The target was the dual-specificity RNA pseudouridine synthase RluA from Betaproteobacteria.

Target sequence: MHSTSTTAVPAAIASDLRHGAAEILYCDAALLVVNKPAGLLAVPGRGEDKQDCLSRRVQAEFSDALVVHRLDMHTSGVLVLARGKDMQRRLSKQFAERQVDKRYVALVAGRLPAASGEIDLPLSADWPRRPRQKVDPLAGKPSLTRYQVLSHDPSSKRSRLLLVPLTGRTHQLRVHLLAIGHPIIGDALYGSGELTAANTRLMLHAEVLAFAHPESDQPLRFLCPAPF

Starting nanobody, numbered sequentially rather than by an antibody scheme: ELQLVESGGGLVQAGGSLTVSCAASGFTTGFRFMGWSRQAPGKERELVAGINPGGIITYADTVKGRFTISRDNAKNTLYLQMNSLKPEDTAMYYCARRTWDPSTDISEVYWGQGTQVTVSG

Structure prediction before any mutation:
């Protein structure tokens, strides 16, 4: 039996990040865990029009909050921020050493031929078509995604997948699923017109994040169910 | 000890077919990619086709529909069947093998010596 544990967010912290605020799921002296909405940058982008982001919104209330990882703008879900540079260093080390358990849920086009599998395809930036990424077998960075089919809906011709990225490359899940012929529904960058109909968000959500507390080494696990 | 040996190149007339092969030996780390690149005189090397252990195949746009990559697991041999050959396909064809050990994060690319394909006419 697999059990999950979520520490309750203090009411004062949860109550007032208005107007596109990230939902705070956990807060202590070392870290914050938040639920990033789809359509919000995780960190500031280039240009004055790209300064509104999750990290800036959290920093408005927690000035010591620092980034240790990111999600794509249109990906929703669980994200951790460090409080202070020592905790940032410790948490960043866990990500770099692949000691963080990350699980995503996605809706993809079509039916997969196997109930589970691995996608082992190196990735690199597609500089002529920024910000796209591409499969680059010889010069790309090694990239590995495991998947499990959770369900298939024959009426919509969509499958729901559990995704476990074993590496953390830019757009990895989106490009890997495209490369096996099952693009994520609502992907404006990699999808076709029929899969990117108006008003469809990217159907990708970071559902589970598990790691060791950077100060106490206690195992922490956060579950935020997909809104789709 | 680590070897990629290509064979099967030669001279063929435009519109013809040719199969090249690449035998791998001496590798103790499993492959993460095997494929073919080509280099024409005065041009840069370009990836033509490749396959990973899970059977995911990629092709350059210039060869889609004419070339077929396949692998014989028992013989540890990679094949490229080239049909409807054009003079523009004239090049030295190189076999490539990429390794990656996720536990150490070490990744290397190995190249064969190449086999010449010349398409006349």

All structures and binding outcomes described here were computed, and none was measured.

## Step 1: W100I, D105E

Two CDR3 residues of the binder changed. Trp100 had rested against target Pro142, Leu144 and Thr167, and Asp105 had formed a salt bridge with target Arg98. Relative to the parent, here the starting design, predicted affinity was lowered.

No reliable pose emerged, and the parent was kept. Isoleucine probably covered less surface than the indole, and the longer glutamate may have misplaced its charge, but the two effects were not separated.

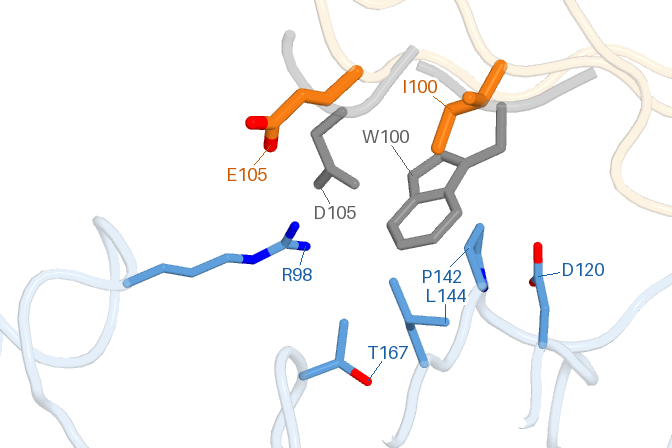
W100I and D105E overlaid on the parent's pose, with old side chains gray, new ones orange, and target Arg98, Pro142, Leu144 and Thr167 blue. Here and below, any dashes link polar atoms that lie close in one sampled model; only those that persist from model to model count as bonds in the text.

## Step 2: R32N, W100M

Binder Arg32, in CDR1, had paired with target Asp120, while Trp100 had covered the patch around target Leu144. When R32N and W100M were introduced, modelled binding was weakened.

The variant could not be placed with confidence and was dropped. Asparagine cannot form a salt bridge, and flexible methionine lacks a flat aromatic face, so either loss could have been responsible.

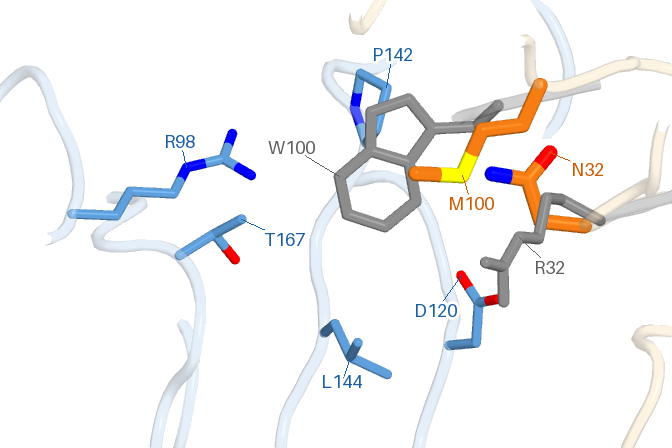
W100M and R32N overlaid on the parent's pose, with target Asp120, Pro142, Leu144 and Thr167.

## Step 3: T28I, T58I

Binder Thr28, in CDR1, had made no lasting contact, and Thr58, in CDR2, had only grazed target Pro137. The double substitution greatly enhanced predicted affinity and became the parent.

Ile58 settled against target Leu121 and Val135, and binder Arg98 gained packing on target Leu138. Ile28 stayed out of the interface. A plausible explanation was that a larger, nonpolar side chain at 58 suited its aliphatic neighbours better than a hydroxyl group did, although this step alone could not assign the credit.

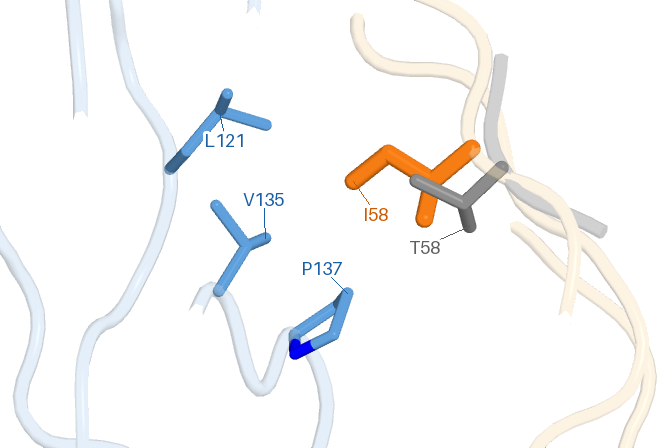
T58I with target Leu121, Val135 and Pro137.

## Step 4: G30N, F33G

In the binder's CDR1, Gly30 had no stable partner, whereas Phe33 had lain against target Pro137 and Leu138. For this variant, binding was expected to be stronger than the parent's, and both mutations were carried forward.

Neither new residue held a contact. Binder Arg98, in CDR3, gained a salt bridge to target Asp120 while giving up its hydrogen bond to the Gly140 backbone and its packing on Pro142. Removing the ring may have let the arginine shift, but this exchange of contacts did not clearly explain the gain.

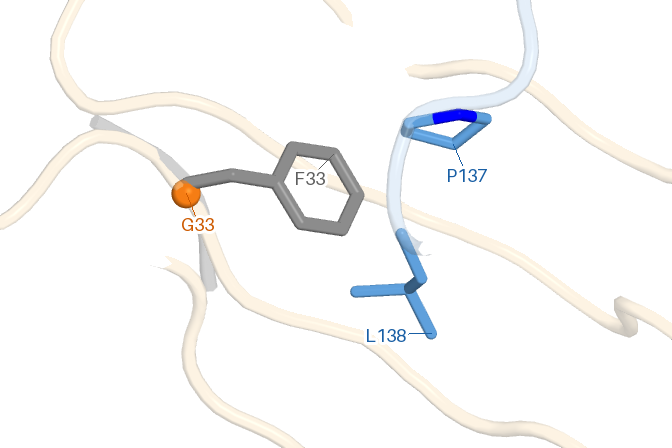
F33G with target Pro137 and Leu138.

## Step 5: R32Y, S103Y

Binder Arg32 had formed its salt bridge with target Asp120, and Ser103, in CDR3, had brushed target Arg98. With tyrosines at both positions, the binder appeared in the model to bind much less tightly, so the parent stayed.

Tyr32 lay against target Asp120, Pro122 and Pro142 and hydrogen-bonded to the Ser143 backbone, while Tyr103 found no steady partner. Binder Asn52 gained a hydrogen bond to Asp120, but binder Arg98 lost its salt bridge there. The target carboxylate had thus lost both positive partners, for which neutral contacts were probably poor compensation.

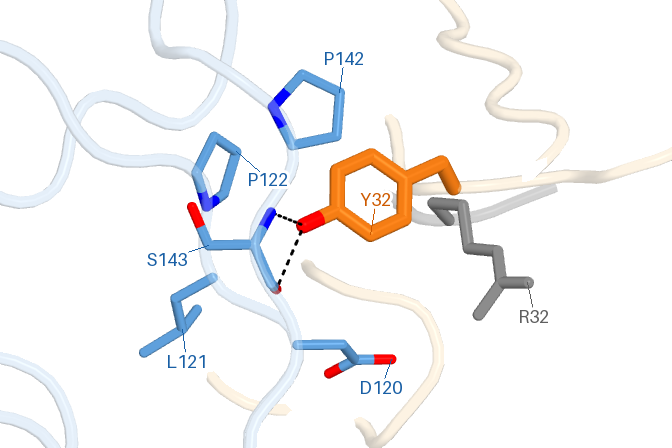
R32Y with target Asp120, Pro122, Pro142 and Ser143.

## Step 6: P102Q, S107L

Both mutations fell in CDR3. The backbone of binder Pro102 had hydrogen-bonded to target Arg98, and Ser107 had lightly touched target Pro142. Compared with the parent, computed affinity was sharply lowered, and neither mutation was kept.

The pose was too uncertain to show new contacts. Proline restricts the backbone and may have held the loop in a useful shape, or leucine may have been too bulky at 107.

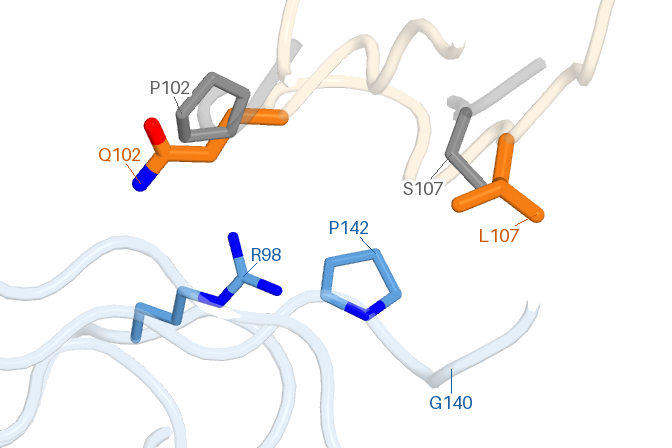
S107L and P102Q with target Arg98, Gly140 and Pro142.

## Step 7: G35H, R98Q

Binder Gly35, in CDR1, had just reached target Leu138. Binder Arg98 had paired with target Asp120, leaned on Pro122 and hydrogen-bonded to the Pro137 backbone. When G35H and R98Q entered the parent, predicted binding was greatly weakened.

The variant had no dependable pose and was set aside. Glutamine lacks the reach and charge of arginine and probably could not span the same partners. Histidine may also have crowded the space around target Leu138.

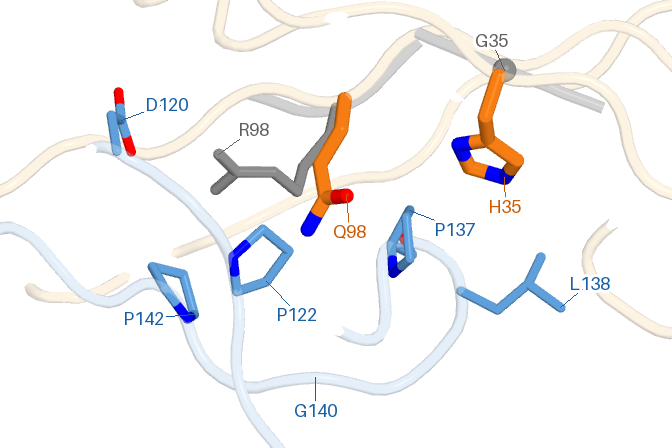
R98Q and G35H with target Asp120, Pro122, Pro137 and Leu138.

## Step 8: I28T, T104S

Neither binder Ile28, in CDR1, nor Thr104, in CDR3, had engaged the target consistently. The substitutions were about neutral for predicted affinity, and the parent was retained.

Thr28 and Ser104 likewise made no lasting contacts. Since position 28 reverted at little apparent cost, T58I was the likelier source of the gain in step 3.

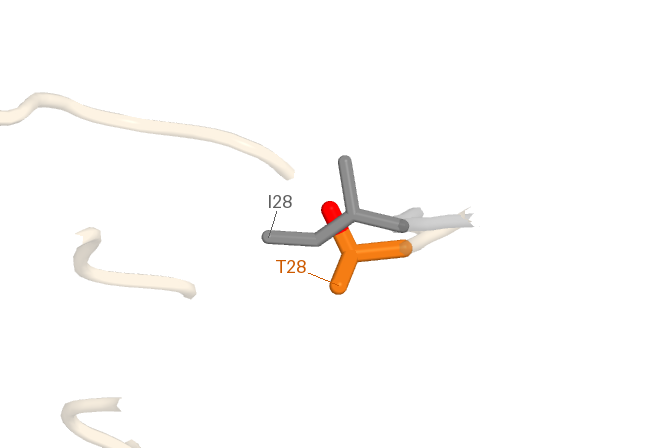
I28T, with no target residue near enough to be drawn.

## Step 9: S107L, V109L

In CDR3, binder Ser107 had skimmed target Pro142, and Val109 had made marginal contact with target Leu138. For the double leucine variant, binding was expected to be far weaker than the parent's, and it was discarded.

Both leucines packed against those same partners, but binder Trp100 lost target Leu144. Binder Arg98 traded its links to target Asp120 and Pro137 for hydrogen bonds to the Leu138 and Gly140 backbones. The added bulk may have displaced neighbouring parts of CDR3, which would also fit the earlier result with S107L.

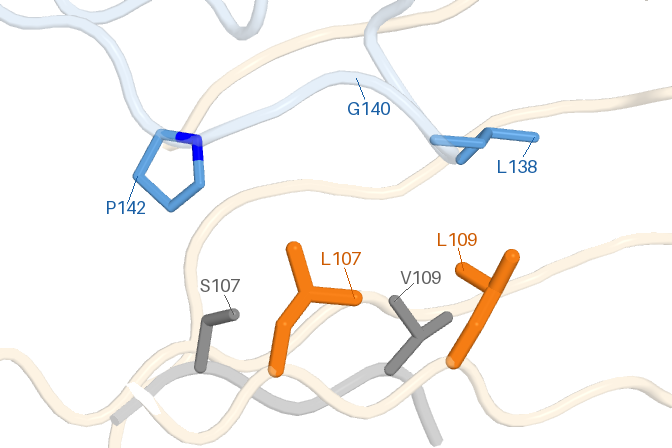
V109L and S107L with target Leu138, Gly140 and Pro142.

## Step 10: N52L, I56Y, P102G

In CDR2, binder Asn52 had hydrogen-bonded to the backbone of target Asp120, and Ile56 had sat against target Leu121 and Ile180. Binder Pro102 had made its backbone bond to target Arg98. With these mutations, the binder was predicted to bind far less tightly, and the parent stood.

Leu52 touched target Leu121, Pro122 and Pro137 but lost the hydrogen bond, and Tyr56 kept only Leu121. Gly102 preserved the backbone bond. Binder Asp105 gained a salt bridge to target Arg169, while binder Arg98 lost its links to target Asp120 and Pro137. The missing polar bond at 52, a poorer fit at 56 or a more flexible CDR3 could each have contributed.

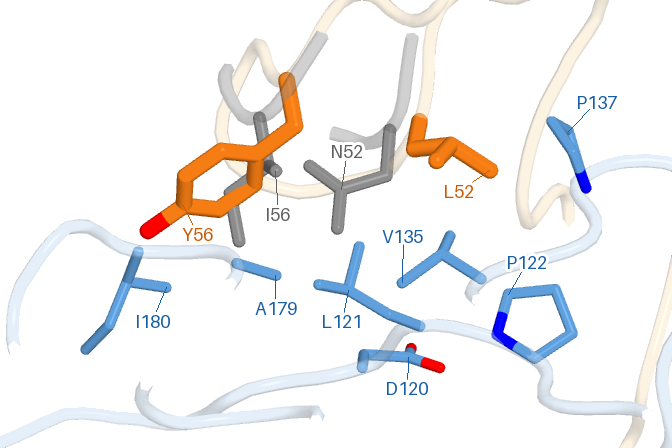
I56Y and N52L with target Asp120, Leu121, Pro122, Pro137 and Ile180.

## Step 11: R32N, R98Y

Binder Arg32 and Arg98 had both paired with target Asp120, and the latter had also contacted target Pro122 and the Pro137 backbone. Relative to the parent, modelled affinity was greatly lowered.

No trustworthy pose was obtained, and the mutations were dropped. Both replacements were neutral, so the loss of positive charge opposite Asp120 was a likely cause, as in step 5.

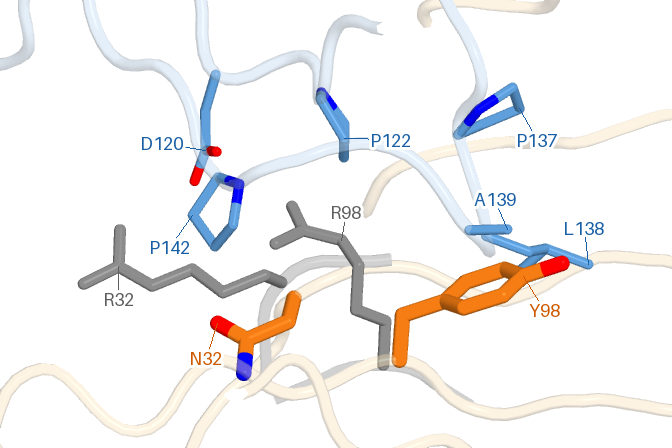
R98Y and R32N overlaid on the parent's pose, with target Asp120, Pro122 and Pro137.

## Step 12: T29S, G33F, P53T

Binder Thr29 and Gly33, in CDR1, and Pro53, in CDR2, had all lacked steady target contacts. When the three mutations were introduced, predicted binding was improved, and the variant became the parent.

The restored Phe33 again met target Pro137 and Leu138, while Ser29 and Thr53 remained unengaged. Binder Ile58 shifted its packing from target Pro137 to Leu121, and Val109 closed onto target Leu138. Binder Arg98 regained the backbone of target Gly140 and lost its salt bridge to Asp120, suggesting that this bridge was dispensable with Arg32 present.

The ring plausibly helped bury nonpolar surface. However, both its removal and its return had accompanied gains, so the companion mutations may have mattered, perhaps through loop shape.

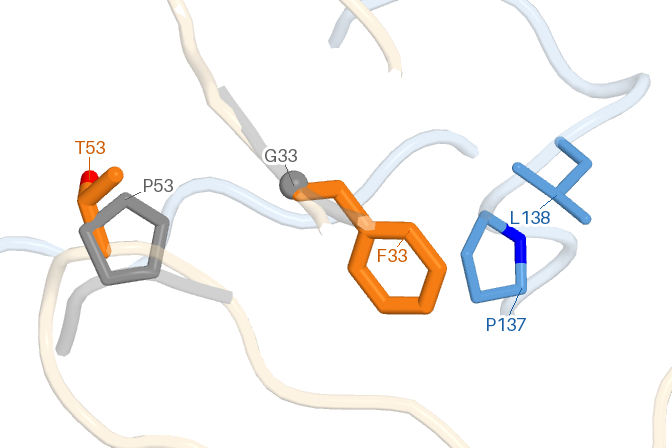
G33F and P53T with target Pro137 and Leu138.

## Step 13: I58Y, R98I

Binder Ile58 had nestled against target Leu121 and Val135. Binder Arg98 had lain along target Pro122, Leu138 and Pro142, hydrogen-bonding to the backbones of Pro137, Leu138 and Gly140. The paired substitutions strongly reduced predicted affinity and were not retained.

The variant's placement was uncertain. An isoleucine side chain cannot donate hydrogen bonds to backbone carbonyls, which probably mattered at 98, and tyrosine may have been too large at 58.

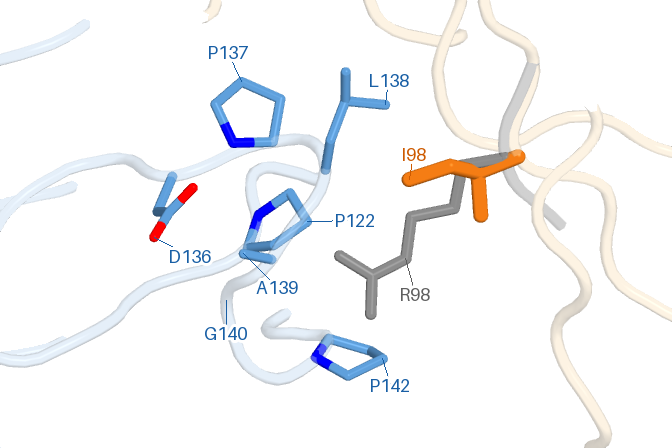
R98I overlaid on the parent's pose, with target Pro122, Pro137, Leu138, Gly140 and Pro142.

## Step 14: I56Y, I58Y, W100F

Binder Ile56 had contacted target Ile119, Leu121 and Ile180, and Ile58 had contacted Leu121 and Val135. Binder Trp100 had covered target Pro142, Leu144 and Thr167. For this variant, binding was expected to be much weaker than the parent's, so the parent remained.

New contacts could not be assigned reliably. The tyrosines may have fitted the aliphatic patch less well than branched isoleucines, and phenylalanine offered less surface than tryptophan.

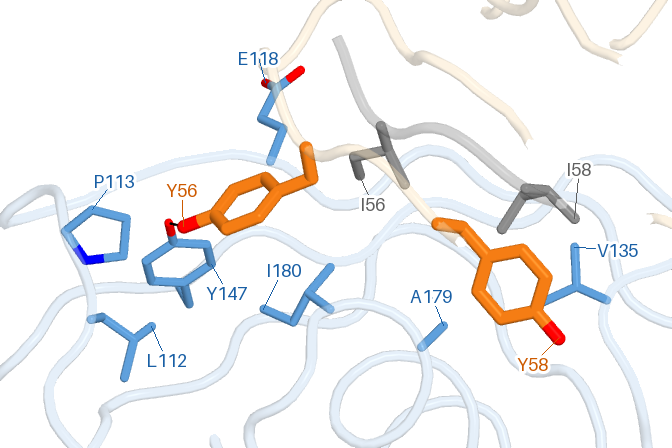
I56Y and I58Y with target Glu118, Val135, Ala179 and Ile180.

## The best design and what the predictions favored

The best design came from step 12 and was predicted to bind far better than the start. It carried T28I, T29S, G30N, P53T and T58I.

Final sequence: ELQLVESGGGLVQAGGSLTVSCAASGFISNFRFMGWSRQAPGKERELVAGINTGGIIIYADTVKGRFTISRDNAKNTLYLQMNSLKPEDTAMYYCARRTWDPSTDISEVYWGQGTQVTVSG

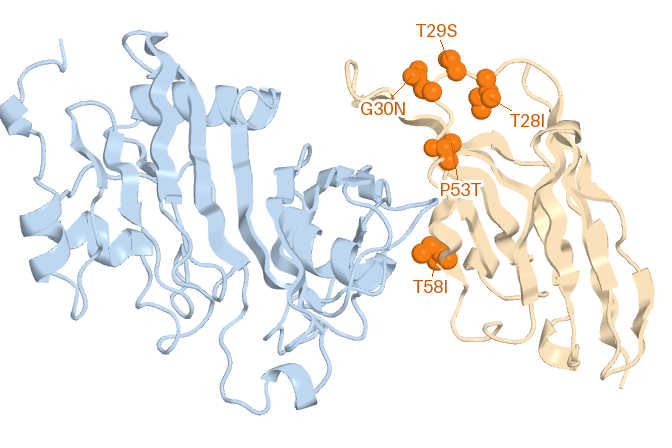
The final complex, with the target pale blue, the binder pale orange and side chains that differ from the start as orange spheres.

The predictions favored branched, nonpolar side chains at binder positions 56 and 58, facing the patch around target Leu121, with Ile58 the best-supported improvement. Target Leu138 was surrounded by binder Phe33, Leu47, Ala96, Val109 and Trp111, although a design lacking Phe33 also fared well. The broad ring of binder Trp100 covered target Pro142, Leu144 and Thr167.

Among polar contacts, the favored design placed a positive Arg32 against target Asp120 and a hydrogen-bonding Asn52 at that residue's backbone. Binder Arg98 bonded to the backbone of the target loop from Pro137 to Gly140. The target's own Arg98 was met by the acidic binder Asp105 and the backbone of Pro102.

The predictions disfavored variants that replaced binder Arg32, Arg98, Trp100 or Pro102, put tyrosine at 56 or 58, or put leucine at 107. These mutations always came with others, so their individual costs remained uncertain. Extra packing did not rescue predicted binding in variants that also lost the salt bridge at 32, the hydrogen bond at 52 or part of the Trp100 contact.